Interviewer: The target is a DNA-binding protein from Pseudomonadaceae.

Target sequence: MIEDRLRTLVRHIGATKLAEATEIKERQRWQTVATNRKVKARIEDMEELLKAFPQYELWLWRGEVDPANGQVSPGYEQADSNLPNQNAG

Starting nanobody, numbered sequentially along the chain: QVQLQESGGGLVQTGGSLRLSCKASGRIGSNDEMAWSRQAPGKQREFVASILVGTDSTYYSGSVKGRFTVSRDNAKETVYLQMNDLKPEDSAVYYCAAILEEATGVSATWKTYWGRGTQVTVSS

Folding the sequences together gives this model.
């Protein structure tokens, strides 16, 4: 569900980085989204996250990836870095 | 934690087909990913295909797109790789991988678990 994907994205990116990169400056808001299953996803949370991290738009909304066009999931992004033949910086 | 067991490898002629299976033991969540990689002798392991567990969305390397199909049976905790139109360059040990979110409160750690591999040999 979209709320589960949002929670996973907040955990993946990190509440500190989201507070720094978005207009939702309260780190505690992001921590609550990451951990509290009773917290409903707000459209503002999703909009702010996707402005800063547009690479997750397809995955957040549709649960799909399109890496050739820069659209990834957290798992795909980690798999790319952990699989053989990973690109090193 | 998860353990993965691949099966279905073997010897096949060029143009033939094989279906690999990867049975998972342990919990795989809806935001996790399963993948297939392969390694030929003297070469680095390379990505083949992946499937997102929650949506069954798939992605393929260019070298196999159109010939290979990854799919999943959630009830059996099994991921498949259907390999059609096989070529000698497809010969490799094929590995299953699971990329799991191991969340601890407010953050996530991602861990990749590998199977032992299954040999695929495509003869001319």
């Amino acid at each position: 569900m979209i709320e589960d994907r949002l929670r996973t994205l907040v955990r993946h990116i990190g509440a500190t980085k989201l507070a720094e990169a978005t207009e939702i400056k309260e780190r505690q808001r992001w921590q609550t989204v990451a951990t509290n299953r009773k917290v409903k996803a707000r459209i503002e949370d999703m909009e702010e996250l996707l402005k800063a991290f547009p690479q997750y738009e397809l995955w957040l909304w549709r649960g799909e990836v399109d890496p050739a066009n820069g659209q990834v999931s957290p798992g795909y992004e980690q798999a790319d870095s952990n699989l053989p033949n990973q690109n090193a910086g | 934690q998860v353990q993965l067991q691949e099966s279905g490898g073997g010897l096949v002629q060029t143009g033939g087909s094989l279906r690999l299976s990867c049975k998972a033991s342990g919990r795989i969540g809806s935001n996790d990913e399963m993948a297939w990689s392969r390694q030929a002798p003297g070469k680095q392991r390379e990505f083949v295909a992946s499937i997102l567990v929650g949506t069954d969305s798939t992605y393929y390397s260019g070298s196999v797109k159109g010939r290979f199909t990854v799919s999943r049976d959630n009830a059996k905790e099994t991921v498949y790789l259907q390999m059609n139109d096989l070529k000698p360059e497809d010969s490799a040990v094929y590995y299953c991988a699971a990329i799991l979110e191991e969340a601890t409160g407010v953050s996530a750690t991602w861990k990749t678990y590998w199977g032992r591999g299954t040999q695929v040999t495509v003869s001319s």

Designer: All structures and binding effects here are computed estimates, unconfirmed by experiment.

Interviewer: Which way would the binder edits threonine 55 to valine and valine 106 to tryptophan move predicted binding?

Designer: Sharply downward, with no reliable binding arrangement. Thr55 in CDR2 hydrogen-bonds to the target's Gly63 backbone, which valine's side chain cannot do. Val106 in CDR3 rests against the target's Gln31 and Thr35, where tryptophan may be too bulky.

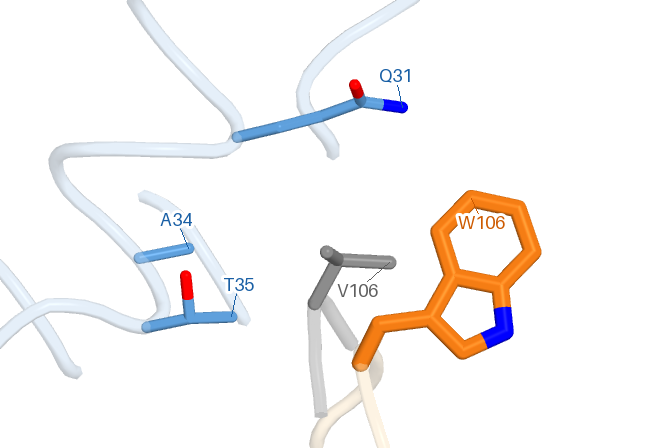
Valine 106 to tryptophan, overlaid on the earlier pose near target Gln31, Ala34 and Thr35, with the old side chain gray, the new orange and target residues blue. Here and below, any dashes link polar atoms that lie close in one sampled model; the text counts only contacts that most of the models share.

Interviewer: Up, down or flat after glutamate 33 to histidine and threonine 55 to valine?

Designer: Far down in the prediction, again without a dependable pose. CDR1's Glu33 hydrogen-bonds to the target's Tyr76 backbone, so both edits disturb polar contacts. Val55 is common to both variants, making it a suspect.

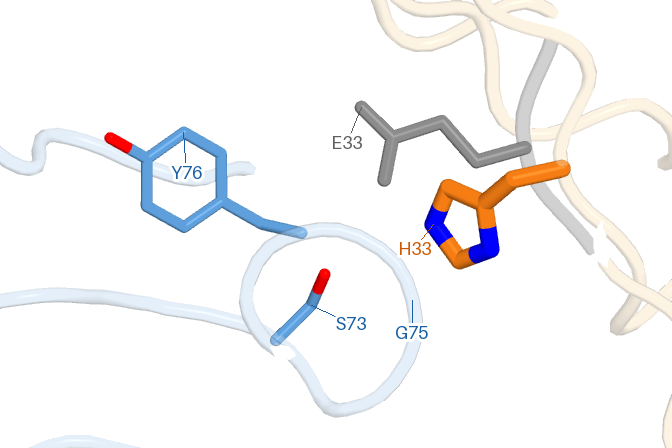
Glutamate 33 to histidine, near target Ser73, Gly75 and Tyr76.

Interviewer: What do glutamate 101 to aspartate and valine 106 to aspartate do to the interaction?

Designer: They loosen it greatly in the model, leaving its geometry uncertain. CDR3's Glu101 forms a salt bridge with the target's Arg11 and a hydrogen bond with its Thr8. Aspartate may be too short for that, while Asp106 puts charge where a nonpolar group sat.

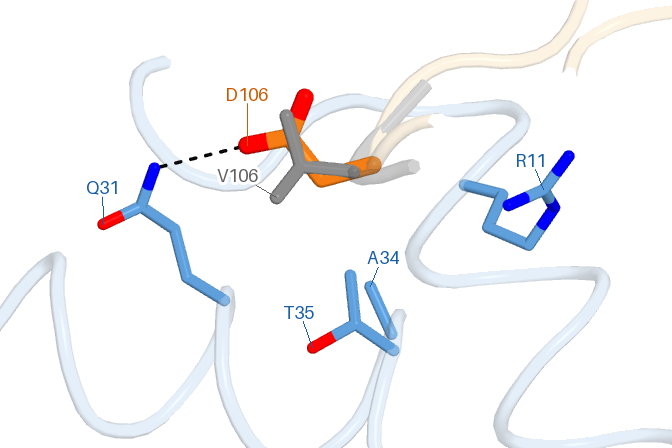
Valine 106 to aspartate, near target Arg11, Gln31, Ala34 and Thr35.

Interviewer: How do glutamate 33 to histidine and serine 50 to isoleucine affect affinity?

Designer: Predicted affinity increases, and this becomes the current lead. His33 trades the bond to the target's Tyr76 for one to its Ser73 and lies against Gly75. In CDR2, Ser50 had no stable contact, whereas Ile50 offers Tyr76 a hydrophobic surface. Either or both could be helping.

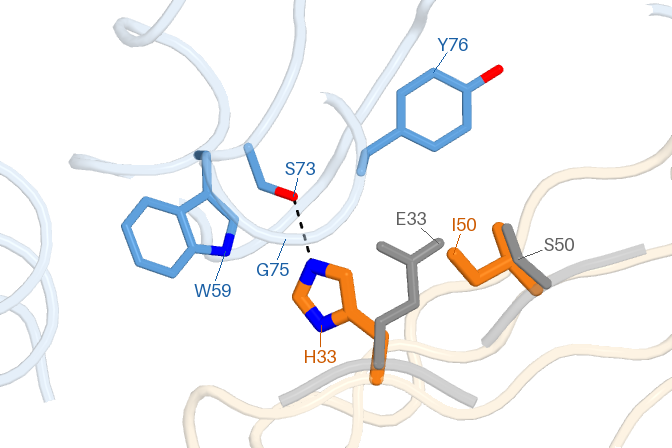
Glutamate 33 to histidine and serine 50 to isoleucine, near target Trp59, Ser73, Gly75 and Tyr76.

Interviewer: Where would binding move with isoleucine 50 to serine and serine 107 to glutamate?

Designer: Steeply downward, by prediction. Ser50 touches and hydrogen-bonds to the target's Tyr76, but binder Leu52 loses target Glu64. CDR3's position 107 only grazes the target's Arg11 either way. Tyr76 may prefer a hydrophobic neighbor, though the edits aren't separated.

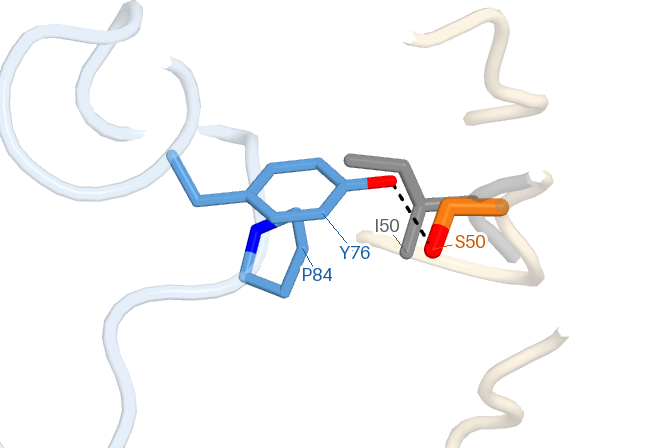
Isoleucine 50 to serine, near target Tyr76 and Pro84.

Interviewer: Leucine 52 to arginine with glutamate 101 to glycine: up, down or flat?

Designer: Far down, with no trustworthy predicted pose. Glycine cannot make Glu101's salt bridge, and arginine puts a long, charged chain where CDR2's Leu52 nestles against the target's Glu64 and Val65.

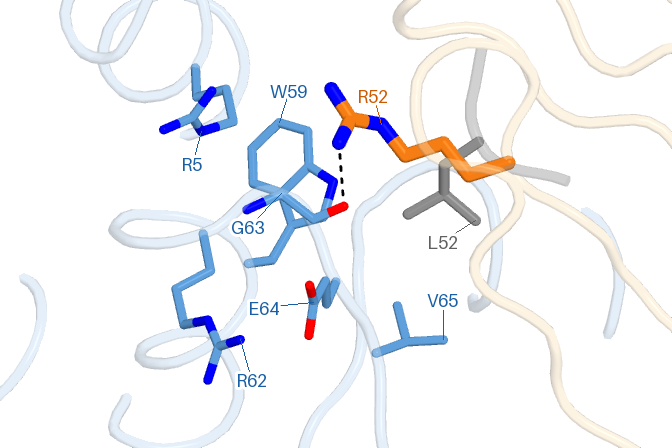
Leucine 52 to arginine, near target Arg5, Trp59 and Arg62 through Val65.

Interviewer: What happens to the interaction with alanine 103 to leucine and serine 107 to asparagine?

Designer: Nothing notable; the modelled interaction holds, and the current lead stays. CDR3's Leu103 leans on the target's Arg11 as alanine did, and Asn107 merely skims Arg11, Gly14 and Ala15. Binder Glu101 loses target Thr8 but keeps its salt bridge.

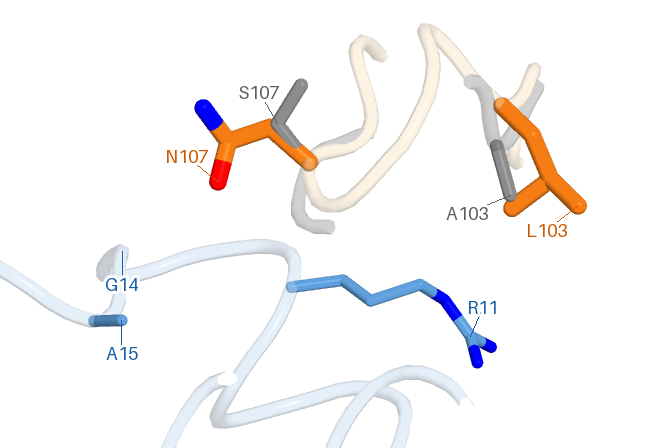
Alanine 103 to leucine and serine 107 to asparagine, near target Arg11, Gly14 and Ala15.

Interviewer: Evaluate histidine 33 to tyrosine with tryptophan 110 to serine.

Designer: Predicted affinity decreases greatly, and no convincing pose emerges. CDR3's Trp110 covers the target's Thr8, Pro74, Gly75 and Gln78 and hydrogen-bonds to its His12. Serine probably leaves that surface bare, while tyrosine may not reproduce His33's bond to target Ser73.

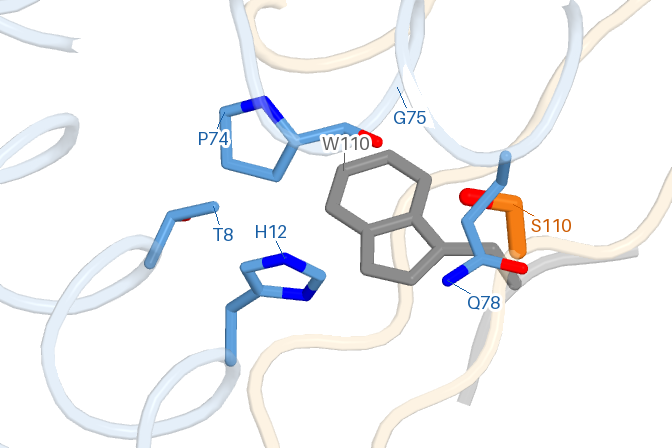
Tryptophan 110 to serine, overlaid on the earlier pose near target Thr8, His12, Pro74, Gly75 and Gln78.

Interviewer: In what direction, if any, would tyrosine 59 to leucine and isoleucine 99 to tryptophan move binding?

Designer: Downward in the model. CDR2's Leu59 keeps the target's Pro67 and adds Val65 and Tyr76, but binder Ile50 loses Tyr76. In CDR3, Trp99 keeps target Ala79 and exchanges Gly75 for Gln78. The new contacts may not repay those displaced.

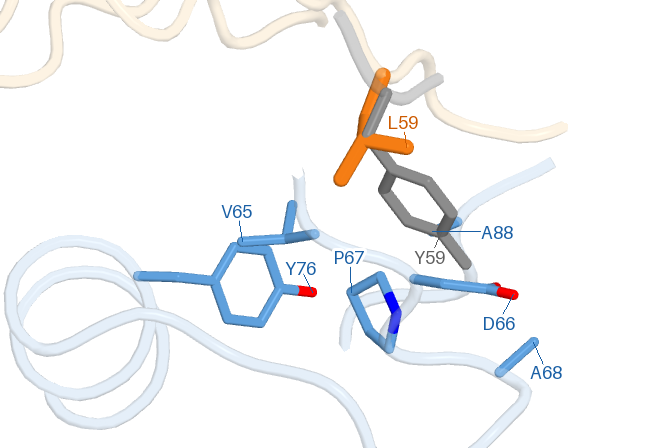
Tyrosine 59 to leucine, near target Val65 through Ala68 and Tyr76.

Interviewer: Up, down or flat for threonine 55 to tyrosine and glutamate 101 to glutamine?

Designer: Far down, as predicted binding goes. Tyr55 hydrogen-bonds to the target's Arg5 instead of Gly63, whose backbone binder Ser57 takes up. Neutral Gln101 only brushes target Thr8 and Arg11, suggesting that the charge matters.

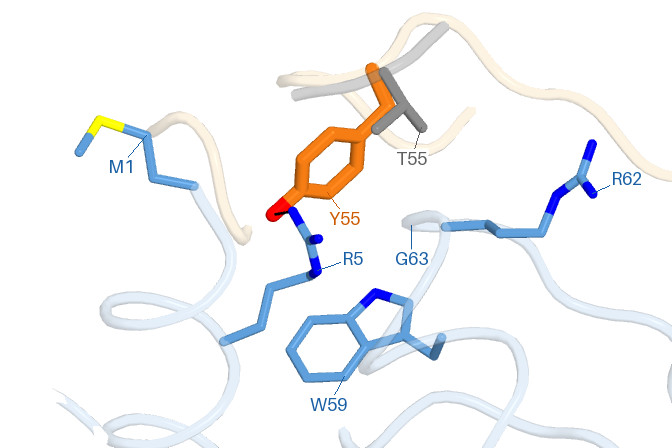
Threonine 55 to tyrosine, near target Arg5, Trp59, Arg62 and Gly63.

Interviewer: Say what serine 57 to isoleucine and glycine 105 to leucine do to the interaction.

Designer: They are predicted to loosen it. CDR2's Ile57 meets the target's Glu64 as serine did. CDR3's Gly105 made only glancing contact, while Leu105 touches target Thr35 and bonds to Arg11 through its backbone. However, binder Asn31 loses target Asp4 and Trp59, which may outweigh that.

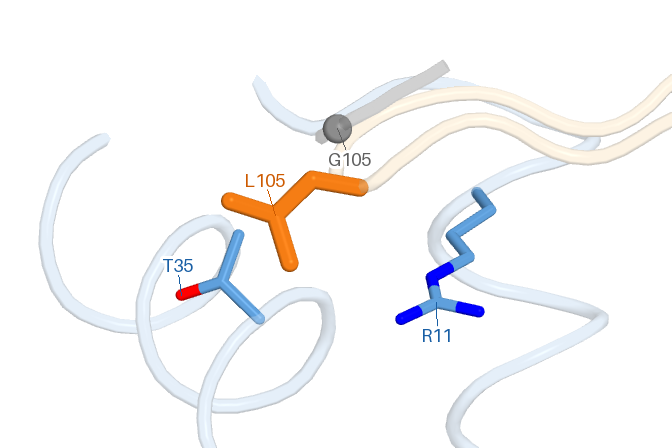
Glycine 105 to leucine, near target Arg11 and Thr35.

Interviewer: What is the effect on affinity of serine 57 to asparagine and serine 107 to glycine?

Designer: Computed affinity decreases. Asn57 still touches the target's Glu64, and Gly107 remains peripheral. But binder Ala108 loses its backbone hydrogen bond with target Arg11, perhaps because glycine makes the loop more flexible.

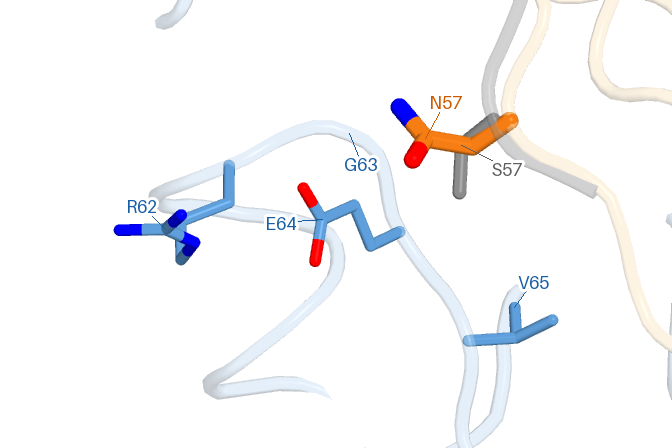
Serine 57 to asparagine, near target Arg62 through Val65.

Interviewer: Would leucine 52 to asparagine and serine 107 to aspartate move binding?

Designer: It stays about put in the prediction, so the current lead stands. Asn52 swaps contact with the target's Glu64 and Val65 for a hydrogen bond to its Gly63 backbone, possibly an even trade. Asp107 stays at the fringe of target Arg11, and binder Glu101 again loses Thr8.

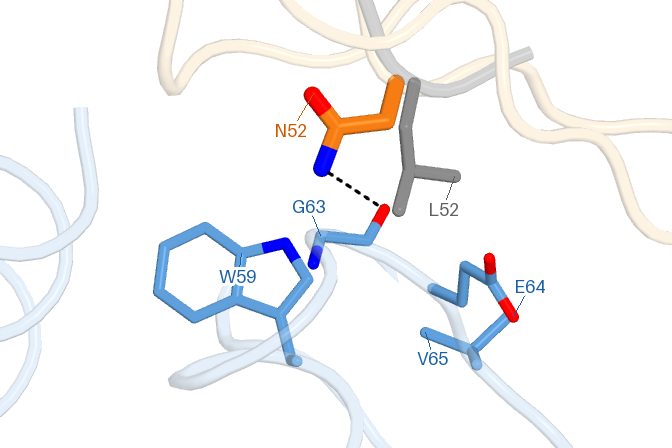
Leucine 52 to asparagine, near target Trp59, Gly63, Glu64 and Val65.

Interviewer: Up, down or flat with threonine 55 to arginine and isoleucine 99 to methionine?

Designer: Predicted binding is down. Arg55 bonds to the target's Arg62 backbone rather than Gly63, but sits near its Arg5, where like charges may repel. Met99 keeps target Ala79 and loses Gly75, and binder Trp110 loses its bond to His12.

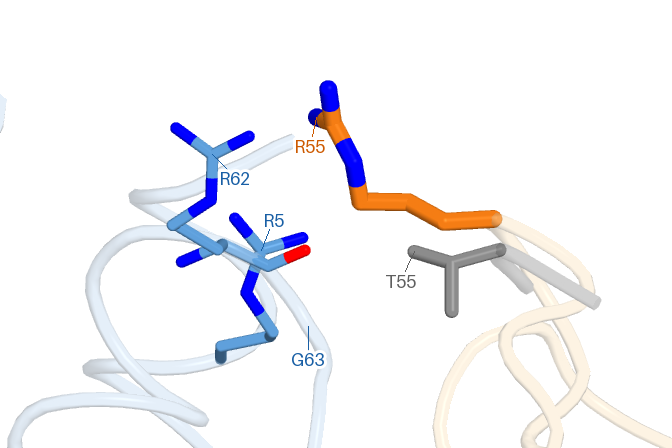
Threonine 55 to arginine, near target Arg5, Arg62 and Gly63.

Interviewer: How does the interaction respond to asparagine 31 to isoleucine and isoleucine 99 to tyrosine?

Designer: It loosens greatly in the model, and the binder shifts. CDR1's Asn31 hydrogen-bonds to the target's Thr8 and Asp4 backbone; nonpolar Ile31 finds no lasting contact. Tyr99 retains only target Ala79, and binder His33 loses its bond to Ser73. Asn31 may help hold the binder's orientation.

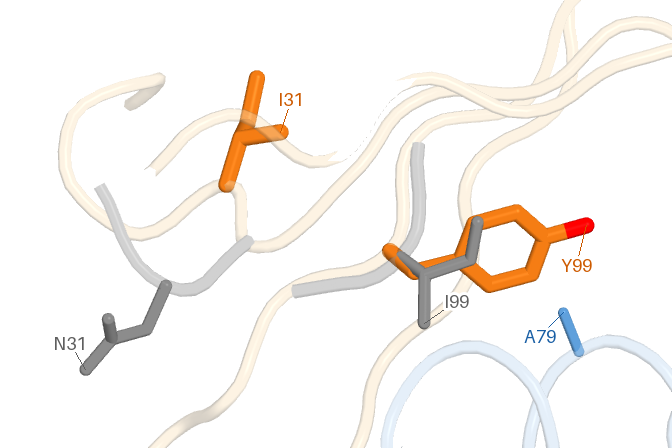
Asparagine 31 to isoleucine and isoleucine 99 to tyrosine near target Ala79, with the old binder overlaid on the new pose.

Interviewer: Evaluate glycine 29 to serine with tryptophan 110 to leucine.

Designer: Predicted affinity increases, making this the current lead. CDR1's position 29 has no stable target contact either way. Leu110 gives up the target's Thr8, His12 and Gly75, keeps Pro74 and Gln78, and bonds to Gln78 through its backbone. Binder Ile99 also switches to Gln78. A smaller hydrophobic residue may seat the loop better, though Ser29 could contribute indirectly.

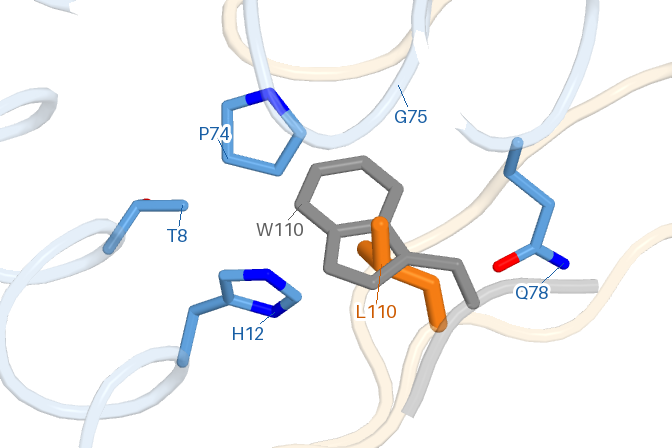
Tryptophan 110 to leucine, near target Thr8, His12, Pro74, Gly75 and Gln78.

Interviewer: Which way would isoleucine 99 to threonine and valine 106 to serine move binding?

Designer: Sharply downward in the prediction. Thr99 still touches the target's Gln78, but Ser106 lets go of its Gln31 and Thr35, and binder Asn31 fits less closely against target Asp4 and Arg5. Both edits remove hydrophobic surface, a plausible cause.

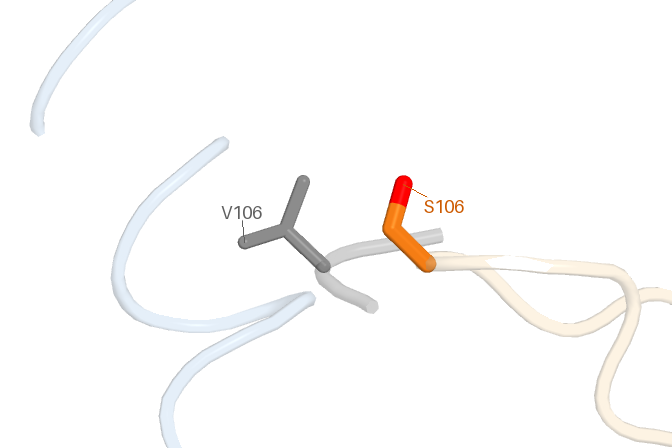
Valine 106 to serine, with the old binder overlaid on the new pose and no target residue near enough to draw.

Interviewer: Up, down or flat after threonine 55 to tyrosine and alanine 103 to tryptophan?

Designer: Far down in the model. Tyr55 leaves the target's Gly63 to lie against its Arg5, which binder Asn31 loses. Trp103 keeps target Arg11 and adds Thr35, while binder Glu101 loses Thr8. The large rings may displace their neighbors.

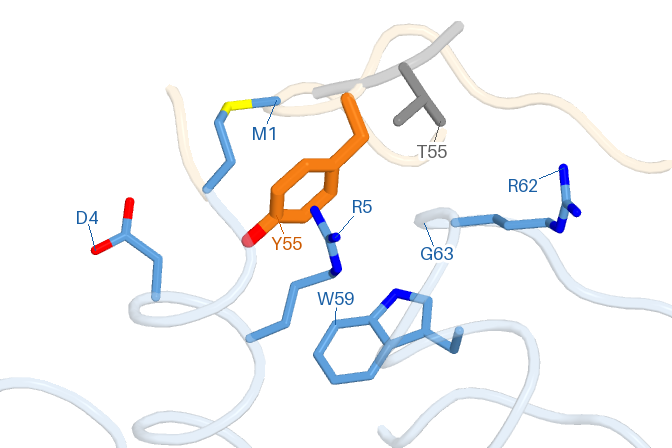
Threonine 55 to tyrosine, near target Asp4, Arg5, Trp59, Arg62 and Gly63.

Interviewer: Which design is best overall?

Designer: The one carrying glycine 29 to serine, glutamate 33 to histidine, serine 50 to isoleucine and tryptophan 110 to leucine. Its predicted binding is far better than the start's, with moderate confidence in the interface.

Final sequence: QVQLQESGGGLVQTGGSLRLSCKASGRISSNDHMAWSRQAPGKQREFVAIILVGTDSTYYSGSVKGRFTVSRDNAKETVYLQMNDLKPEDSAVYYCAAILEEATGVSATLKTYWGRGTQVTVSS

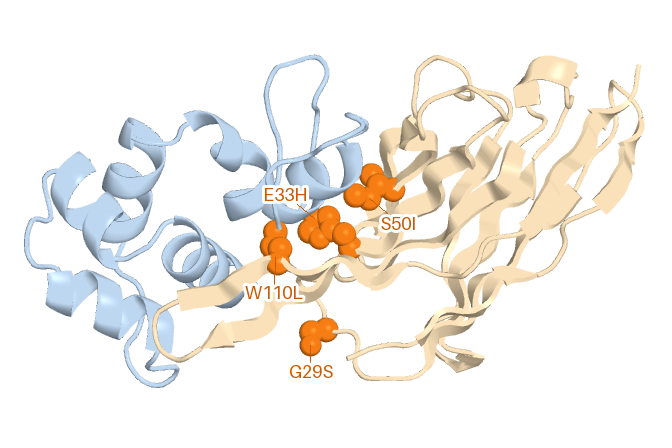
The whole final complex, target pale blue and binder pale orange, with side chains that differ from the start as orange spheres.

Interviewer: What does this target want from a binder?

Designer: The edits came in pairs, so each preference is an inference. The predictions favor well-placed polar groups on the binder: Asn31 for the target's Asp4 and Thr8, His33 for Ser73, Thr55 for the Gly63 backbone, and a long, acidic Glu101 for Arg11, which the binder's Ala108 backbone also holds.

Around these, they favor medium-sized hydrophobic side chains: Ile50 against the target's Tyr76, Val106 against Gln31 and Thr35, Ile99 against Gln78, and Leu110 against Pro74 and Gln78. The binder also tolerates Asn52 with Asp107, or Leu103 with Asn107, without predicted gain.

They disfavor removing the hydrogen-bonding side chain at binder position 31, shortening or neutralizing Glu101, and replacing Thr55, particularly with something bulky or positive near the target's Arg5. Every variant that makes binder position 99 or 106 larger or more polar also fares worse.